Substitutions in a minibinder against a Nocardioidaceae SRPBCC family protein

The target was an SRPBCC family protein from Nocardioidaceae.

Target sequence: MRLFARGPVVPDEVLRRAGLPSGEKVLAACPTRDASWLLGTRTAFVAVPAEGEPTRIPWERVESADWSREDERLRVNEVGDFGHLRPVHIFTVDEPATLLPFVRERVTATVVLQRRVTVRGRQGLTVIGRRTPDGGEITWAYQLDPGLDPDDPEVRRLAEAGLRAAAEELGLS

Starting minibinder sequence: DIVEKIIKQIESYGFEVDEKARKKIREAYDEAKKKGQPKQIPIKMKRKGKNYEVFMEIDAHDGKLYNLYYRKIN

Predicted complex (target, then binder):
Amino acid sequence: MRLFARGPVVPDEVLRRAGLPSGEKVLAACPTRDASWLLGTRTAFVAVPAEGEPTRIPWERVESADWSREDERLRVNEVGDFGHLRPVHIFTVDEPATLLPFVRERVTATVVLQRRVTVRGRQGLTVIGRRTPDGGEITWAYQLDPGLDPDDPEVRRLAEAGLRAAAEELGLS
Amino acid sequence: DIVEKIIKQIESYGFEVDEKARKKIREAYDEAKKKGQPKQIPIKMKRKGKNYEVFMEIDAHDGKLYNLYYRKIN
Repeated sequence: MRLFARGPVVPDEVLRRAGLPSGEKVLAACPTRDASWLLGTRTAFVAVPAEGEPTRIPWERVESADWSREDERLRVNEVGDFGHLRPVHIFTVDEPATLLPFVRERVTATVVLQRRVTVRGRQGLTVIGRRTPDGGEITWAYQLDPGLDPDDPEVRRLAEAGLRAAAEELGLS
Repeated sequence: DIVEKIIKQIESYGFEVDEKARKKIREAYDEAKKKGQPKQIPIKMKRKGKNYEVFMEIDAHDGKLYNLYYRKIN
């Protein structure tokens, strides 16, 4: 069941504060420079700050993660609602160890369909369907190219048509 | 200048970045740099003669423009 090499040992206090569902195990982890911990479980990315409430992001709600070795900076982008800013989480990480490849594998494993929709010239949007590795309902999201107006009736119509076509491809409509 | 790079990216989408908008972008950049975290802001700008509220994320780290979208107002 191991997907990656061993990571750092997570302190017991951090595990308790993470508030993981019963039986859920940490499969990858790394500390940040500001004494928080980043955890990857079967179902979620969990950030446990030194103080305060943890942030839990189910894998189907993680759009991407990018790490810069030179700047020791990990950026985790959430899927946003159509026409809204996507939540972003920035961490200072000097040794992501097995966490980074684990996160990338989890995020990739959630994607069940991607469909590109052209709007004007090279500008368009992508309809993305994501599902947890355990199955369940598909979470649909859109990635609009920069400069598109989500309130433009044509953009909205094409997005809705693209979602309908994607759902039909999967046999859901 | 990182702020000018950000402004040029915004202009590449067709927005007119006036002096008021430039000031807001500079202030957001300075705050993001001070805190080490990106700053998400809305700014009113014109594009092709129409008014928009433009939502963007200013990141002092690399001068890239993230999380950009806009909606027409009025």

Nothing was measured in the laboratory; all structures and outcomes were computed predictions.

Round 1. The starting design, the initial lead, received p.Tyr52Lys + p.His61Glu + p.Asn67Ser + p.Tyr69Ser, spanning strand 2, a loop and strand 3. It had no reliable placement on the target, so the original contacts were unknown. The substituted form was predicted to perform worse. It also lacked a reliable placement, and no single substitution could be blamed.

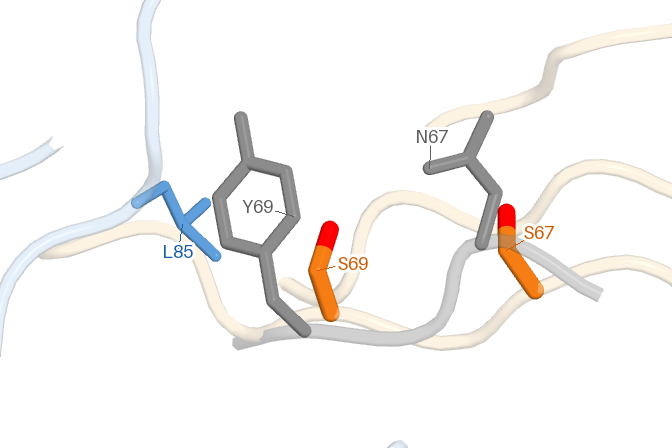
p.Tyr69Ser and p.Asn67Ser near target Leu85, with the old binder overlaid on the new pose, old side chains gray, new ones orange and target residues blue. These views use one predicted model apiece and draw its polar contacts as dashes; the text goes by what most predictions agree on, which may be fewer bonds.

Round 2. p.Gln40Gly removed a strand 1 side chain whose partners were unknown. Predicted binding weakened relative to the current lead. The pose remained uncertain, although glycine's flexibility may have destabilized the strand.

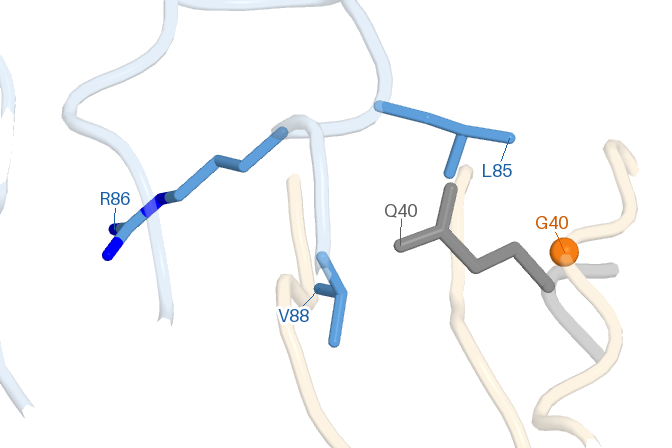
p.Gln40Gly with target Leu85, Arg86 and Val88.

Round 3. p.Tyr70Asn exchanged a strand 3 aromatic ring, with no assignable contacts, for a small amide. Introducing it lowered predicted affinity relative to the current lead. No dependable interface emerged to explain why.

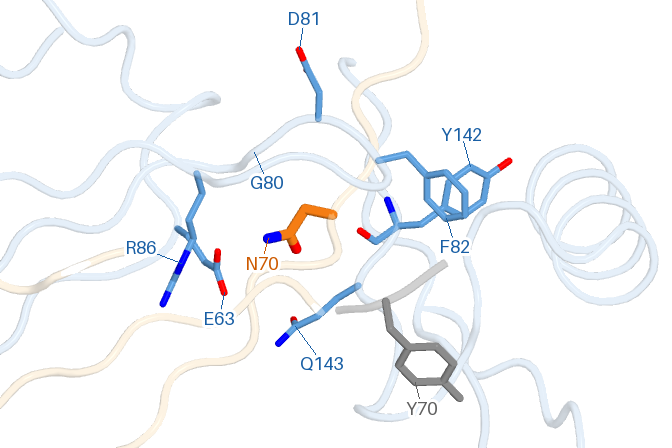
p.Tyr70Asn near target Phe82, Arg86 and Tyr142, with the old binder overlaid on the new pose.

Round 4. p.Glu57Lys reversed a charge on strand 2, where contacts were likewise undefined. This form was predicted to perform worse than the current lead. Its placement was too uncertain to link the loss to a particular target charge.

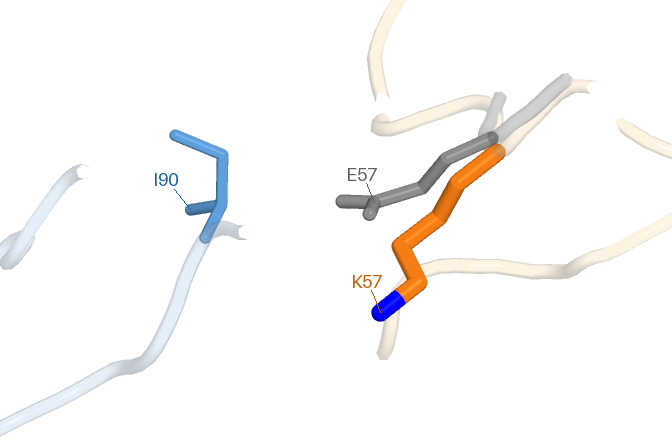
p.Glu57Lys near target Ile90, with the old binder overlaid on the new pose.

Round 5. p.Asp59Glu lengthened an acidic loop residue that had no established partner. Computed binding was weaker than for the current lead, again without a trustworthy pose. Since charge was conserved, side-chain length or loop geometry may have mattered.

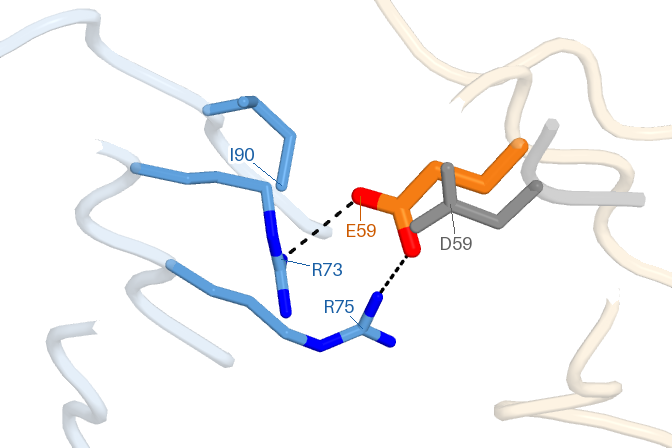
p.Asp59Glu with target Arg73, Arg75 and Ile90.

Round 6. p.Glu57Lys + p.Tyr66Phe + p.Asn67Tyr + p.Lys72Arg altered strand 2, a loop and strand 3, all at positions with unresolved contacts. The combination lowered predicted affinity and left the pose unsettled, so the starting design remained the current lead. p.Glu57Lys, unfavorable alone, may have contributed.

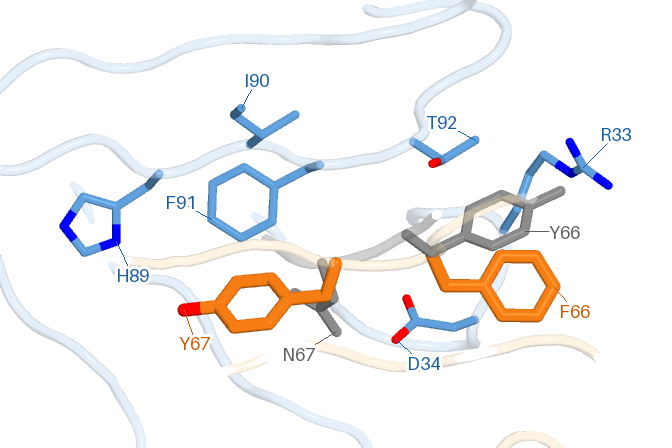
p.Asn67Tyr and p.Tyr66Phe near target Arg33, His89 and Phe91, with the old binder overlaid on the new pose.

Round 7. p.Asn67Gln extended a strand 3 amide, with no known partner, by one methylene. This form was predicted to perform far better and became the current lead. The binder now adopted a defined pose, in which its Gln67 lay against target Leu85 and Arg86 and hydrogen-bonded to the Arg86 backbone. The extra reach probably let the amide meet a backbone group inaccessible to asparagine.

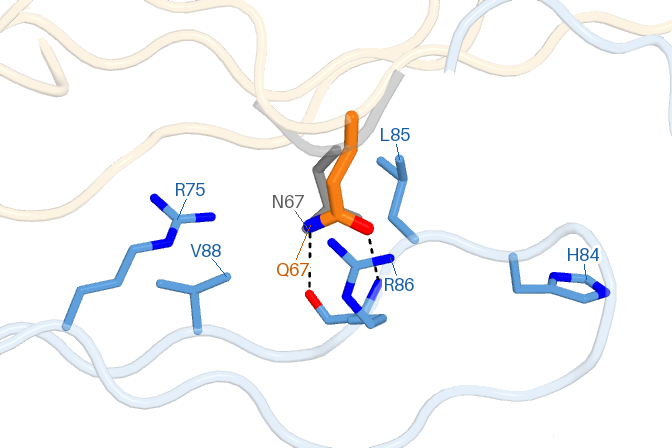
p.Asn67Gln with target Arg75, His84, Leu85, Arg86 and Val88.

Round 8. p.Gln37Ser shortened a loop residue that rested against target Ile90 and hydrogen-bonded to its backbone. Predicted binding weakened greatly relative to the current lead. The binder could no longer be placed reliably, suggesting that serine, although polar, was too short to maintain this anchor on the target strand.

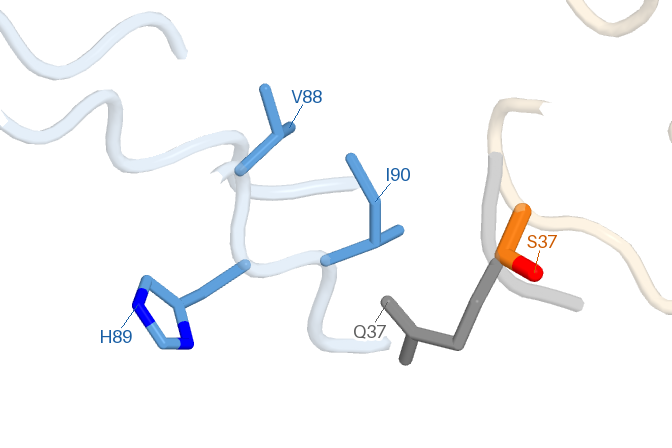
p.Gln37Ser with target Val88, His89 and Ile90.

Round 9. p.Tyr70Pro replaced a strand 3 residue that contacted target Gly147, Leu148 and Asp149 and hydrogen-bonded to the Gly147 backbone. The substitution raised predicted affinity and was carried forward. Binder Pro70 still touched target Gly147 and Leu148 but gave up the hydrogen bond and the Asp149 contact. Meanwhile, binder Tyr69 and Arg71 gained packing against target Pro150, and binder Lys72 formed a backbone hydrogen bond with target Asp149. Proline's compact, constrained ring may have settled its neighbors against this target loop.

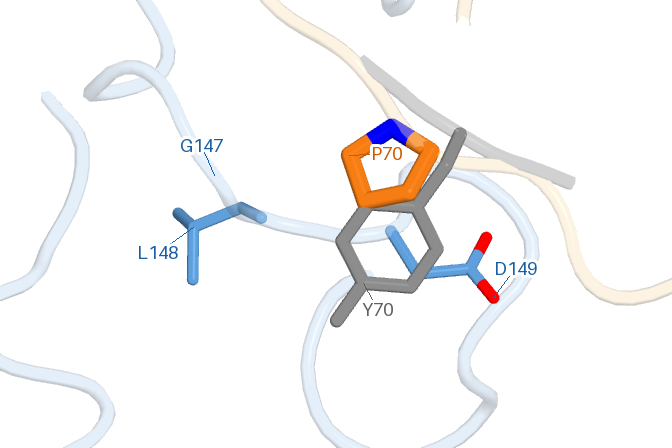
p.Tyr70Pro with target Gly147, Leu148 and Asp149.

Round 10. p.Gln67Trp put an indole in place of the strand 3 amide that touched target Leu85 and Arg86 and bonded to the latter's backbone. This form was predicted to perform far worse than the current lead. Binder Trp67 retained only the contact with target Leu85, and binder Tyr69 lost its packing against target His84 and its bond to the target Leu144 backbone. A new hydrogen bond from binder Arg47 to the target Gly147 backbone did not compensate. The bulky ring probably both failed to replace the amide and disturbed nearby contacts.

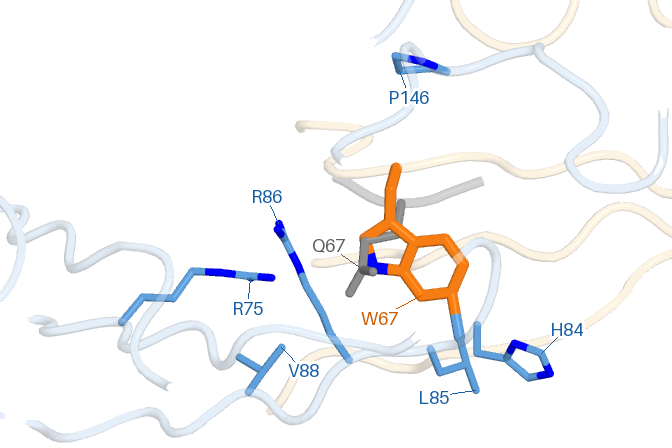
p.Gln67Trp with target His84, Leu85, Arg86 and Pro146.

Round 11. p.Phe55Leu + p.Tyr69Val + p.Pro70Leu + p.Arg71His changed strands 2 and 3. Binder Phe55 had touched target Leu85, and binder Pro70 target Gly147 and Leu148. Binder Tyr69 had contacted target His84, Leu85, Leu144 and Pro150, bonding to the Leu144 backbone. Binder Arg71 had engaged target Gly83 and Pro150 and formed a salt bridge with Asp151. Computed binding was far weaker than for the current lead. Binder Val69 reached only target Gly83 and Pro150, and binder His71 made a hydrogen bond in place of the salt bridge, while both leucines preserved their positions' contacts. Binder Tyr13 and Leu68 lost, respectively, packing and a backbone hydrogen bond with target Gly147. A looser hold on the target loops was a plausible cause, but no substitution was isolated.

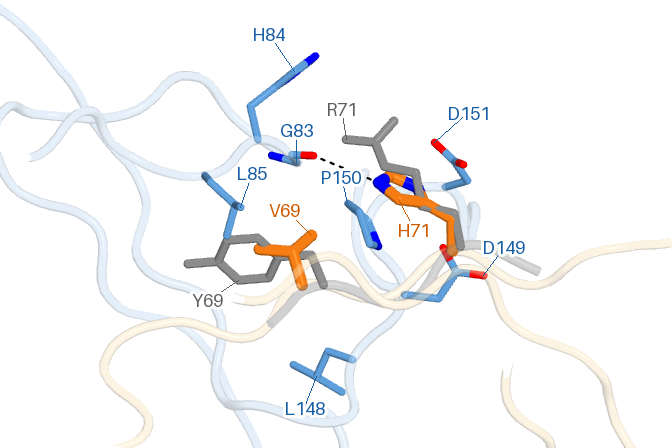
p.Tyr69Val and p.Arg71His with target Gly83, His84, Leu85, Pro150 and Asp151.

Round 12. p.Lys20Glu + p.Lys48Asp + p.Phe55Ser + p.His61Tyr was tested next. The lysines, in helix 2 and a loop, had no persistent target contacts. Binder Phe55 on strand 2 touched target Leu85, and the binder's loop residue His61 packed against and hydrogen-bonded to target Asp71 and Arg73. The set raised predicted affinity, and all four substitutions entered the current lead. Binder Ser55 still touched target Leu85, binder Tyr61 kept both partners but lost the bond to target Arg73, and binder Pro38 gained contact with target Val88. Neither new acidic residue engaged the target consistently. These small shifts did not clearly explain the gain or identify its source.

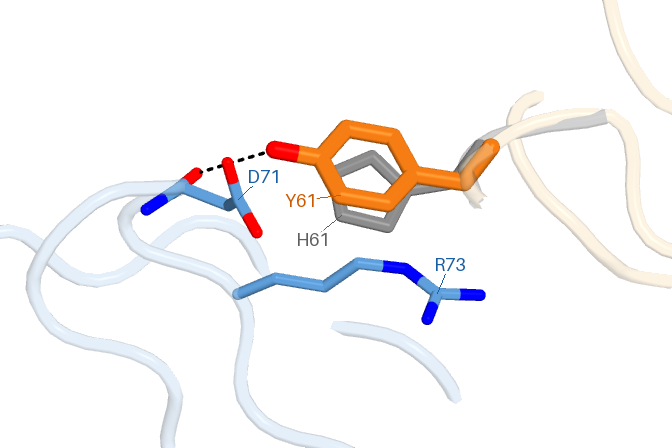
p.His61Tyr with target Asp71 and Arg73.

Round 13. p.Ile43Val trimmed a strand 1 residue with no lasting target contact. This form was predicted to perform on a par with the current lead and was not retained. Valine also made no lasting contact and probably supported the strand similarly.

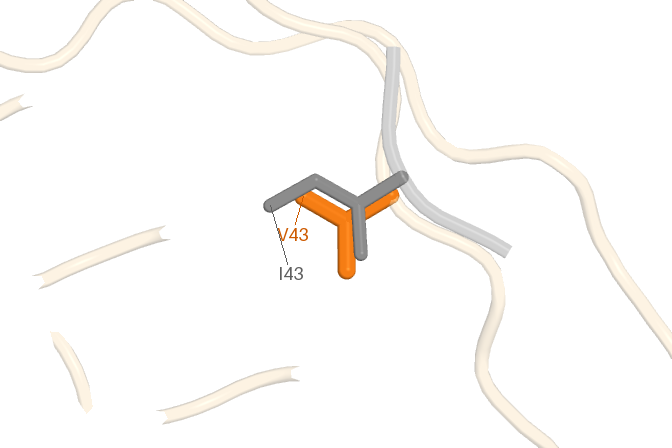
p.Ile43Val, with no target residue near enough to draw.

Round 14. p.Lys24Glu reversed a helix 2 charge that had no regular target partner. Predicted binding was essentially unchanged, and the current lead was kept. Glutamate found no partner either, which likely explained the tolerance.

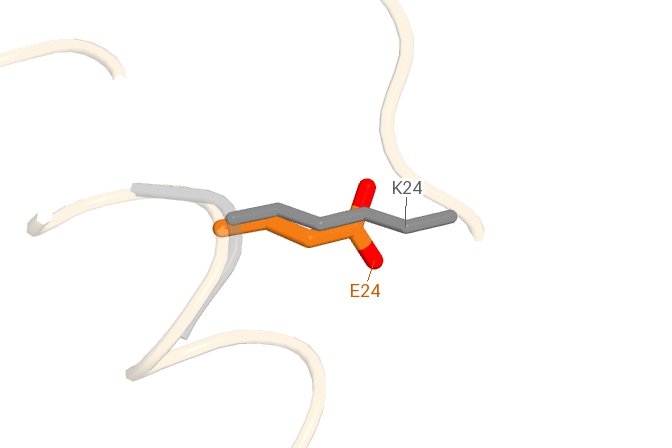
p.Lys24Glu, with no target residue near enough to draw.

Round 15. p.Pro70Tyr restored the original strand 3 residue where proline touched target Gly147 and Leu148. Introducing it sharply lowered predicted affinity relative to the current lead. Tyrosine recovered its earlier contacts, and binder Gln67 gained a hydrogen bond to target Arg86. However, binder Tyr69 and Arg71 lost their packing against target Pro150, and binder Lys72 its bond to target Asp149. This mirrored round 9, suggesting that the neighbors' contacts outweighed tyrosine's own.

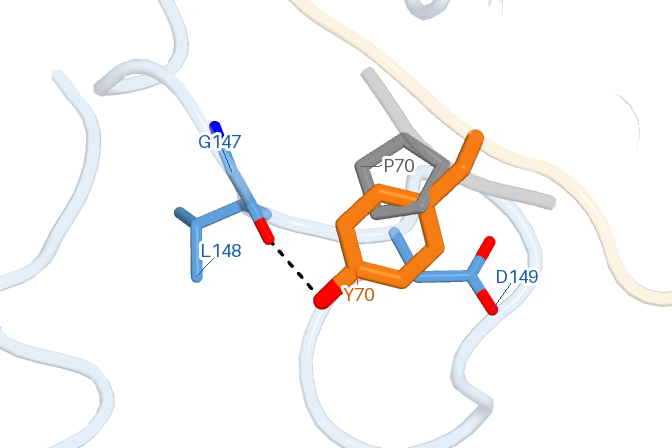
p.Pro70Tyr with target Gly147, Leu148 and Asp149.

Round 16. p.Gln67Leu placed a nonpolar side chain on strand 3, where glutamine contacted target Leu85 and Arg86 and bonded to the Arg86 backbone. This form was predicted to perform far worse than the current lead. No reliable pose remained, probably because leucine's side chain could not supply that hydrogen bond.

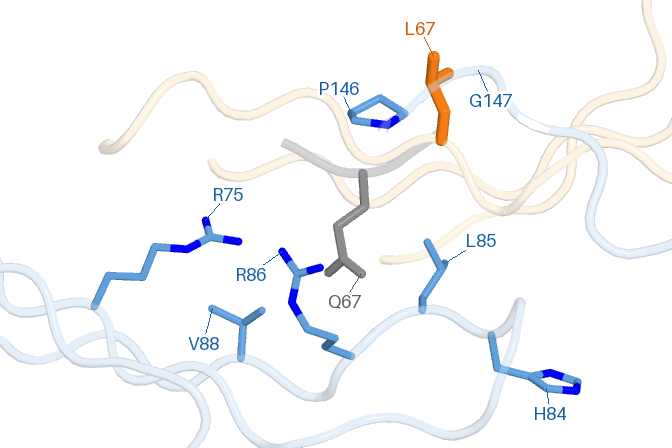
p.Gln67Leu near target His84, Leu85 and Arg86, with the variant overlaid on the earlier design's pose.

The best design came from round 12 and was predicted to bind far better than the start. It carried p.Lys20Glu + p.Lys48Asp + p.Phe55Ser + p.His61Tyr + p.Asn67Gln + p.Tyr70Pro.

Final sequence: DIVEKIIKQIESYGFEVDEEARKKIREAYDEAKKKGQPKQIPIKMKRDGKNYEVSMEIDAYDGKLYQLYPRKIN

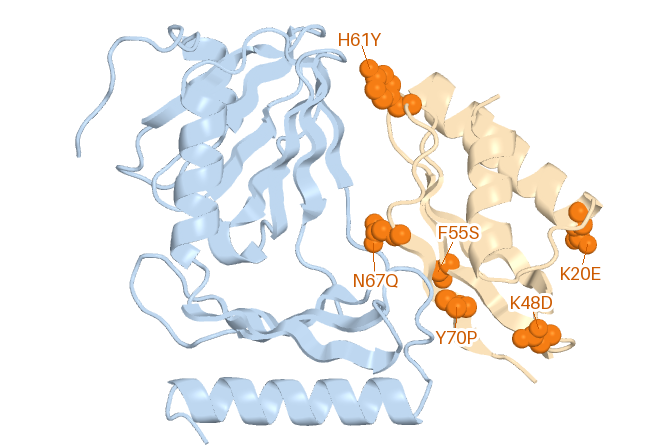
The final complex, with the target pale blue, the binder pale orange and side chains differing from the start shown as orange spheres.

The predictions favored a binder whose strand 3 engaged two target loop segments, Gly83 to Arg86 and Pro146 to Asp151, through packing and hydrogen bonds to their backbone. Binder position 67 called for glutamine's reach and amide, and position 70 for proline, apparently to seat its neighbors. Binder Tyr69 supplied broad aromatic packing and binder Arg71 a charge opposite target Asp151, although both were changed only in combinations. Outside this strand, a long polar side chain, binder Gln37, was favored against target Ile90.

In the final model, binder Glu57 and Asp59 formed salt bridges with target Arg75 and Arg73, respectively, and binder Gln40 bonded to the target Arg86 backbone. Substituting each was unfavorable, though tested only before a reliable pose existed. Binder Tyr61 lay against target Asp71 and Arg73, but its individual benefit remained unknown. The predictions weighed most heavily against a shorter, bulky or nonpolar residue at binder position 67, serine at 37, a return to tyrosine at 70, and the joint replacement of positions 55 and 69 to 71.